Designing a minibinder for the active-site face of a glutaredoxin

The surface this binder covers is made of a glycine-containing loop, the opening turns of the helix that follows it, and a tryptophan on a neighboring loop. It belongs to a glutaredoxin from Gammaproteobacteria, one of a family of small redox proteins.

Target sequence: MITEPMTMANEETLILYLRNGCGYCHYVQDAIRKLGLTVEERNIWEDPAFEEELMSVTGRRVVPVLRAIDNEGASRWIPESRDIIEYLVSHHSAD

Starting binder, 72 residues: SPLERLPKIVDAIWARIDEVKETGNKEAYREALRLLDELKRELAKFPEDDEDVREYREQVEIFEDILNELAS

Predicted starting complex, target first:
Amino acid sequence: MITEPMTMANEETLILYLRNGCGYCHYVQDAIRKLGLTVEERNIWEDPAFEEELMSVTGRRVVPVLRAIDNEGASRWIPESRDIIEYLVSHHSAD
Amino acid sequence: SPLERLPKIVDAIWARIDEVKETGNKEAYREALRLLDELKRELAKFPEDDEDVREYREQVEIFEDILNELAS
């Protein structure tokens, strides 16, 4: 019988790009807490490398942005708090 | 600088709002109101049409709505 490792989409590494004083970022953080998720936070005002990373991929310095890295190392970049929350609920809620 | 202070006050208000929602802590509610007053005083130091602080003036309205709901 095959005993291969299961690749699960919801085992993604999650990184949230944010800044201080950002209400839309707070709504995403609130959703993360409610879902019980572990998410690395990258504050673009604390480290300019994070802002440059965001700019190189999205073309904008606008937060929040979620980066979801699958178990193969591919990144999905999701801007906009509403879309981020929909993604988290759809892919990282129980079941 | 005053611009650096605004986002810190906003973060502190959100933290107090979260605490009220989770625990009903009345002291956290009063602290959120105090911090909101502080935010308004800091914003008064800027011209009414200052583009750099417009988002924080909008945050004040959001906080007033939330805190009014929590008071009822």

Every structure and outcome here is a computational prediction, with no laboratory measurement behind it.

The binder starts with its first helix lying across the target's N20, G21, G23, H26, Y27 and W45, while its third helix reaches the target's R19. In each round, a script makes several swaps in the incumbent, the best design so far. Swapped residues always belong to the binder, and the residues they touch belong to the target.

Round 1. The swaps are A15→P, E22→D and E55→D. Only E55 has a steady contact, a salt bridge to R19. The variant scores far below the incumbent, and no reliable bound structure emerges. Proline is a natural suspect, since it cannot donate the backbone hydrogen bond needed in the middle of the first helix.

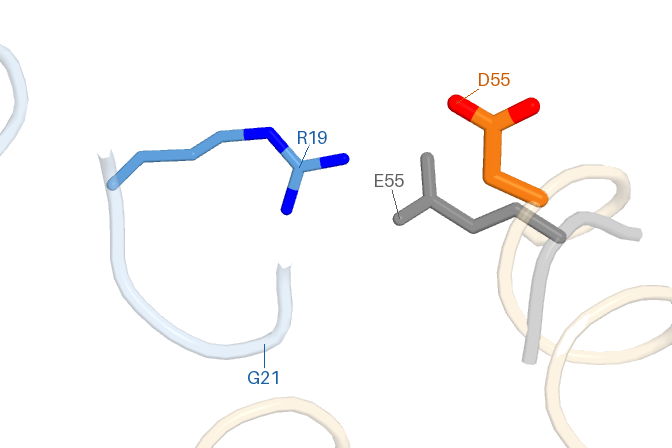
E55→D beside the target's R19 and G21, with the old side chain gray, the new one orange and target residues blue. Throughout, dashed lines are the polar contacts of just the one model drawn; the text counts only contacts that most of the models share.

Round 2. P7→M replaces a proline resting on N20 and W45, D18→S changes an acid that bonds to H26 and R33, and E55→D shortens the partner of R19. This scores far below the starting design, with no convincing docking. Serine cannot form a salt bridge and methionine may need more room, but their effects cannot be separated.

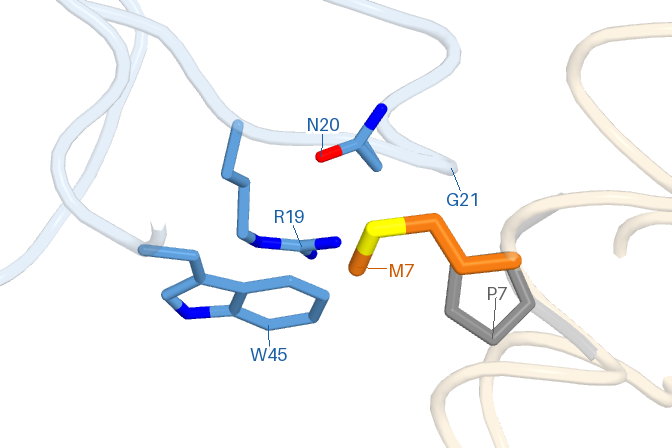
P7→M overlaid on the incumbent's pose, near the target's R19, N20, G21 and W45.

Round 3. V10→Y, D11→Y, W14→L and D18→T all fall on the first helix. V10 lies against G21, D11 hydrogen-bonds to N20 and the G21 backbone, W14 covers G23, H26 and Y27, and D18 holds H26 and R33. The result scores far below the incumbent and cannot be placed confidently. Two tyrosines may crowd the loop, while leucine offers less surface than tryptophan.

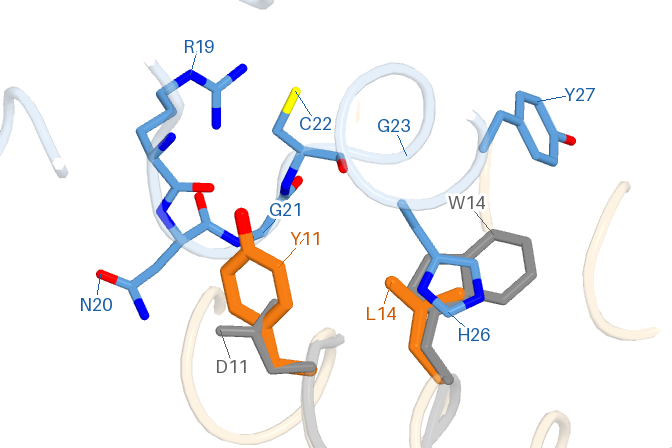
D11→Y and W14→L overlaid on the incumbent's pose, facing the target's R19 to G23, H26 and Y27.

Round 4. V10→I enlarges the residue on G21, D18→E lengthens the acid at H26 and R33, and E55→G removes the side chain paired with R19. Together they score far below the incumbent, leaving the binding mode uncertain. Glycine both forfeits the salt bridge and tends to loosen a helix, which may contribute.

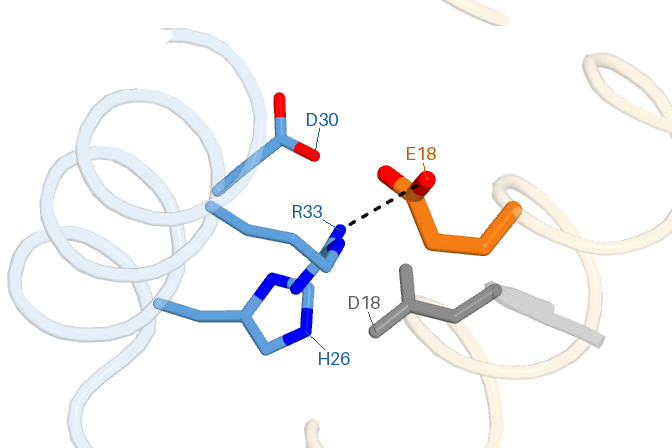
D18→E near the target's H26, D30 and R33.

Round 5. D11→T and D18→L change the acids facing N20/G21 and H26/R33, while I62→V trims a third-helix residue that just grazes Y27. With these, the design scores far below the incumbent and finds no dependable position. Losing two carboxylates probably costs much of the first helix's polar anchoring.

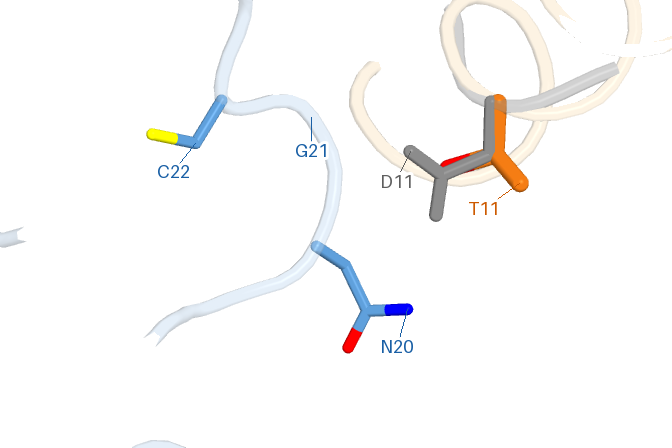
D11→T overlaid on the incumbent's pose, beside the target's N20, G21 and C22.

Round 6. V10→T adds a hydroxyl next to G21, and E55→R reverses the charge facing R19. Y56→F removes the hydroxyl from a ring that brushes R19, G21 and W45. The trio scores far below the incumbent, with no trustworthy complex. Repulsion between the new arginine and the target's R19 is the simplest guess.

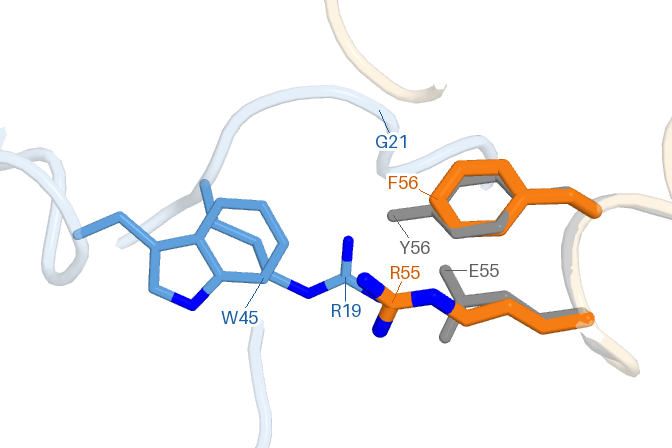
E55→R and Y56→F overlaid on the incumbent's pose, near the target's R19, G21 and W45.

Round 7. E22→D alters a residue with no steady contact, E55→D shortens the bridge to R19, and Y56→F changes the ring skimming R19, G21 and W45. This one scores below the incumbent, though less drastically. D55 still pairs with R19, F56 makes the same light touches, and D22 stays clear of the target. The contacts do not explain the drop.

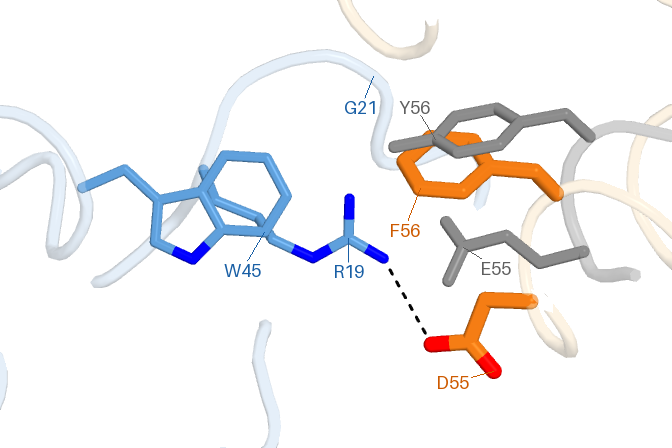
Y56→F and E55→D beside the target's R19, G21 and W45.

Round 8. D11→S shrinks the hydrogen-bond partner of N20 and G21, W14→Y changes the ring over G23, H26 and Y27, and I62→V shortens the residue near Y27. The variant scores far below the incumbent, and its placement is unreliable. All three side chains are smaller, so the interface may be left underfilled.

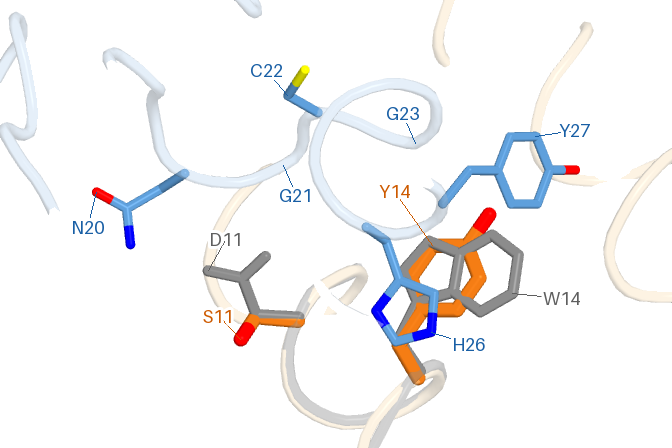
W14→Y and D11→S overlaid on the incumbent's pose, facing the target's N20 to G23, H26 and Y27.

Round 9. P7→L sits at N20 and W45, while D11→S, D18→Q and E55→L replace the acids that meet N20/G21, H26/R33 and R19. Scoring far below the incumbent, the design has no well-defined bound state. Both salt bridges become impossible at once, a likely part of the reason.

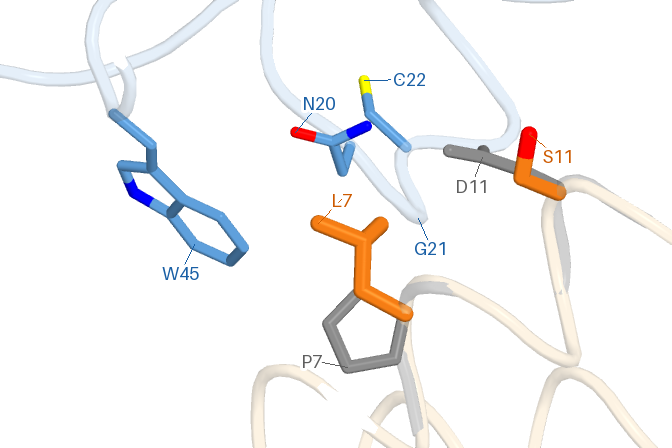
P7→L and D11→S overlaid on the incumbent's pose, near the target's N20, G21, C22 and W45.

Round 10. D18→L changes the partner of H26 and R33, and E55→D that of R19. L33→Q, in the binder's second helix, and E64→D involve no steady contacts. The set scores far below the incumbent, without a credible docking. Leucine cannot replace the bonds of D18, and glutamine might also disturb the binder's own packing.

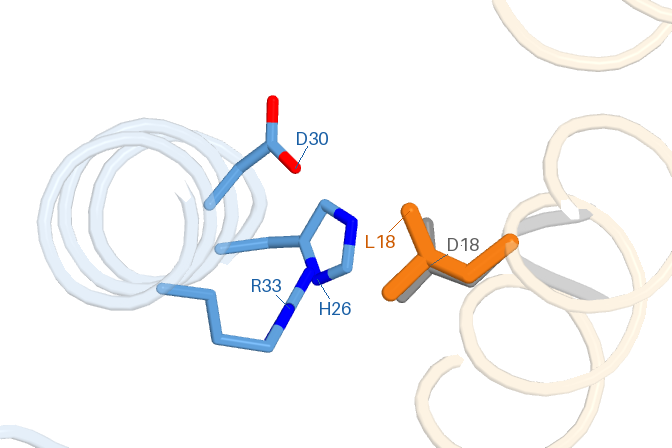
D18→L overlaid on the incumbent's pose, near the target's H26, D30 and R33.

Round 11. D11→T replaces the acid at N20 and G21. Y56→F and I62→F change light contacts, the first with R19, G21 and W45 and the second with Y27. The outcome is a score far below the incumbent's and no settled arrangement. Threonine may be a poor stand-in for the carboxylate, though neither phenylalanine can be cleared.

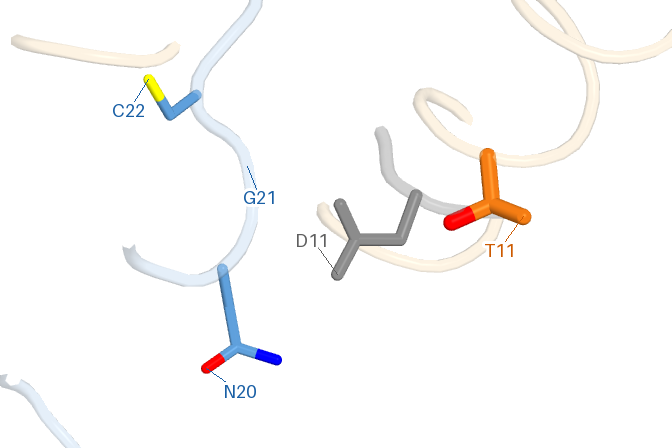
D11→T beside the target's N20, G21 and C22.

Round 12. P7→R and D11→K put positive charges where the binder meets N20, W45 and G21, and I62→F enlarges the residue near Y27. This scores far below the incumbent, and the complex is not predicted with confidence. Lysine cannot accept hydrogen bonds as aspartate does, and both new charges may sit uneasily near the target's R19.

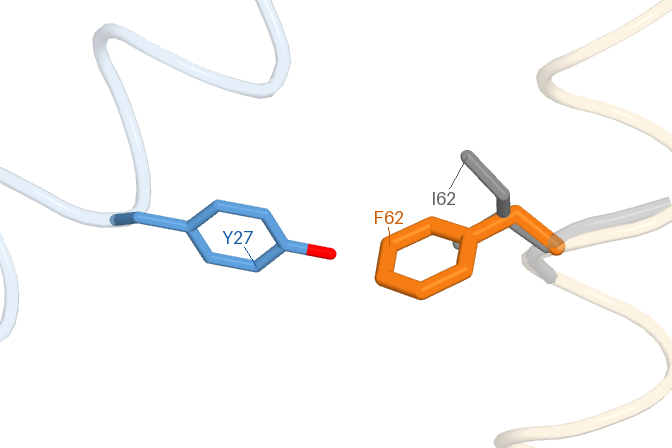
I62→F overlaid on the incumbent's pose, next to the target's Y27.

Round 13. E4→R changes a residue with no steady contact, P7→A the one on N20 and W45, and I62→M the one grazing Y27. The variant scores above the incumbent and replaces it, so all three swaps carry forward. A7 keeps the proline's contacts, R4 has no steady partner, and M62 now lies against G23, Y24 and Y27. The binder's Q59 gains hydrogen bonds to the G21 and G23 backbone, while D11 stops packing against N20 and D18 loses its bridge to R33. Flexible methionine may help the third helix settle closer, though no swap is tested alone.

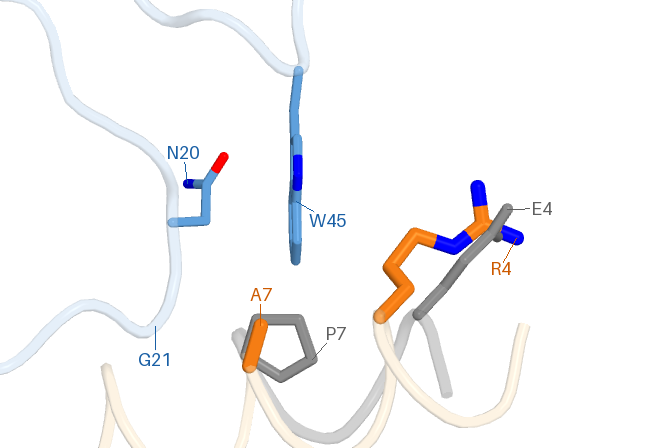
P7→A and E4→R near the target's N20, G21 and W45.

Round 14. D18→L replaces an acid now bonded only to H26. It comes with E22→D, away from the contacts, and Y56→F, where the tyrosine brushes R19, N20, G21 and W45. The design scores far below the new incumbent. L18 and D22 have no steady partners, and F56 only skims R19 and G21. The lost hydrogen bond to H26 is a plausible cause.

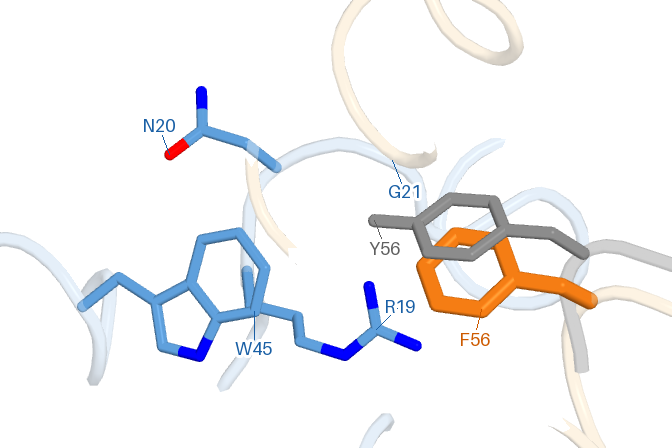
Y56→F beside the target's R19, N20, G21 and W45.

Round 15. V10→T changes the residue on G21 and E55→D the partner of R19. E22→D, still out of contact, and Y56→F, at the lightly touching ring, complete the set. It scores far above the incumbent, and all four swaps carry forward. T10 stays on G21, F56 now presses against it too, and D55 keeps the salt bridge. The binder's R4 gains a hydrogen bond to the W45 backbone, while M62 lets go of Y24. A closer fit around the glycine may explain the gain. Three of these swaps lost together in round 7, so their value appears to depend on T10, the round 13 changes, or both.

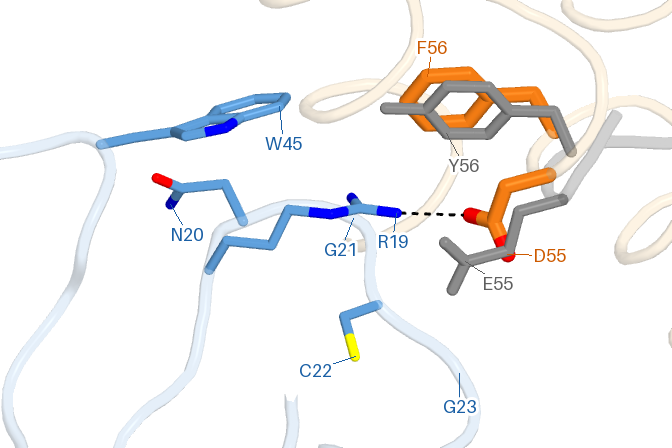
Y56→F and E55→D facing the target's R19 to G23 and W45.

Round 16. A7→F, D11→S, W14→Q and D18→E run along the first helix, where the old residues meet N20/W45, the G21 backbone, G23/H26/Y27 and H26, respectively. The variant scores far below the incumbent and loses any clear docking. Glutamine probably cannot supply tryptophan's broad, flat surface, and phenylalanine may be too large for position 7.

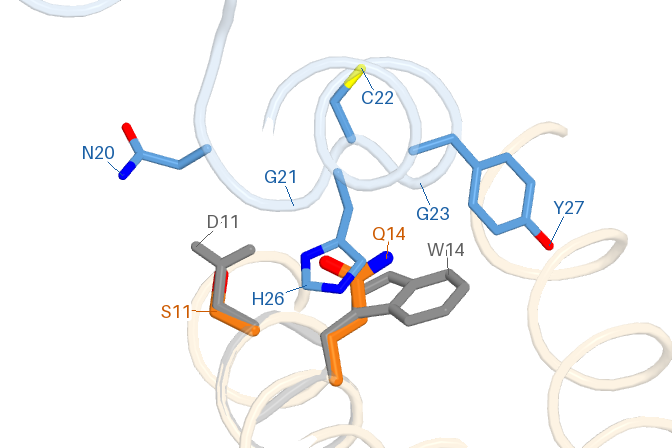
W14→Q and D11→S overlaid on the incumbent's pose, facing the target's N20 to G23, H26 and Y27.

Round 17. R4→Q replaces the arginine that leans on W45 and bonds to its backbone. A15→P, V53→T and E61→R change residues without steady contacts. Combined, they score far below the incumbent. Q4 still touches W45 but lacks the hydrogen bond, and the other three remain off the target. That missing bond, or proline straining the helix beside the binder's W14, could be responsible.

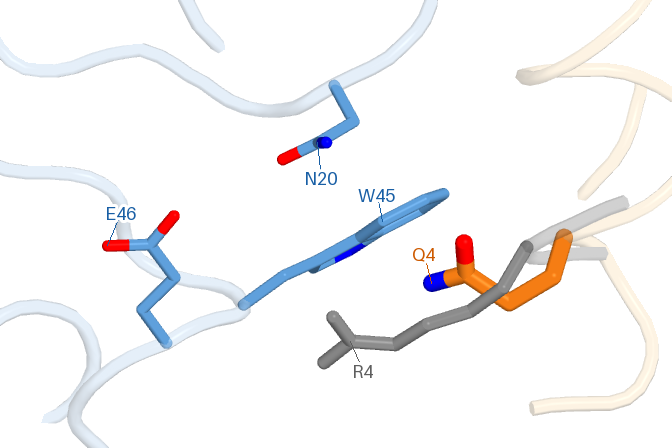
R4→Q near the target's N20, W45 and E46.

Round 18. R4→K, D11→G, D18→N and D55→A change the polar links to W45, G21, H26 and R19, respectively. The design scores far below the incumbent, with no reliable placement. Glycine and alanine cannot make the old side-chain bonds, and lysine and asparagine may be imperfect substitutes.

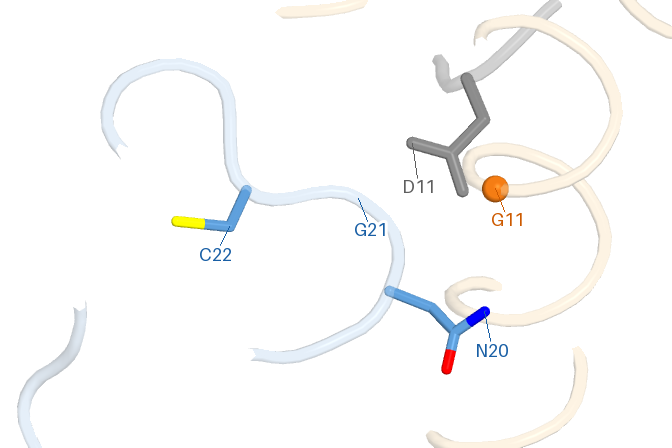
D11→G beside the target's N20, G21 and C22.

The best design is the one from round 15, carrying E4→R, P7→A, V10→T, E22→D, E55→D, Y56→F and I62→M. It scores far above the starting design, and its interface is predicted with confidence.

Final binder: SPLRRLAKITDAIWARIDEVKDTGNKEAYREALRLLDELKRELAKFPEDDEDVRDFREQVEMFEDILNELAS

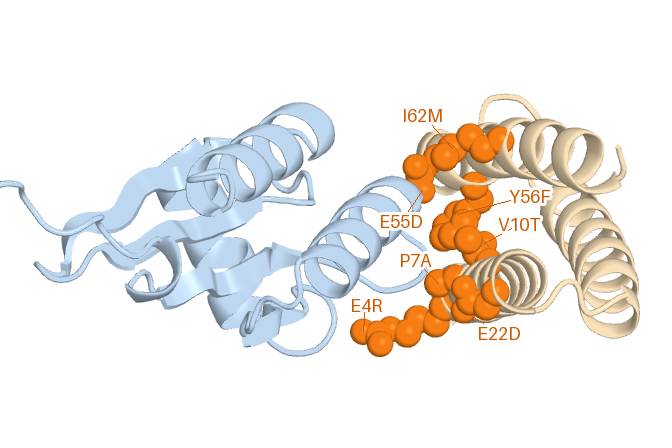
The final complex, with the target pale blue, the binder pale orange and side chains that differ from the start shown as orange spheres.

What does this target want from a binder? On the first helix, the predictions favor aspartate at 11 for the G21 backbone, tryptophan at 14 across G23, H26 and Y27, and aspartate at 18 for H26. Every variant that changed one of these fell far behind, though always with other swaps present. They also favor a small residue at 7 against N20 and W45, a compact threonine at 10 against G21, and arginine at 4 to reach the W45 backbone.

On the third helix, the modelled interface favors an acid at 55 for R19, phenylalanine at 56 against G21, glutamine at 59 for the G21 and G23 backbone, and methionine at 62 on Y27. The predictions argue against larger side chains at 7, proline at 15, and removing or reversing the charges at 11, 18 and 55. These preferences come from combinations, and the same swaps can fare differently in different company.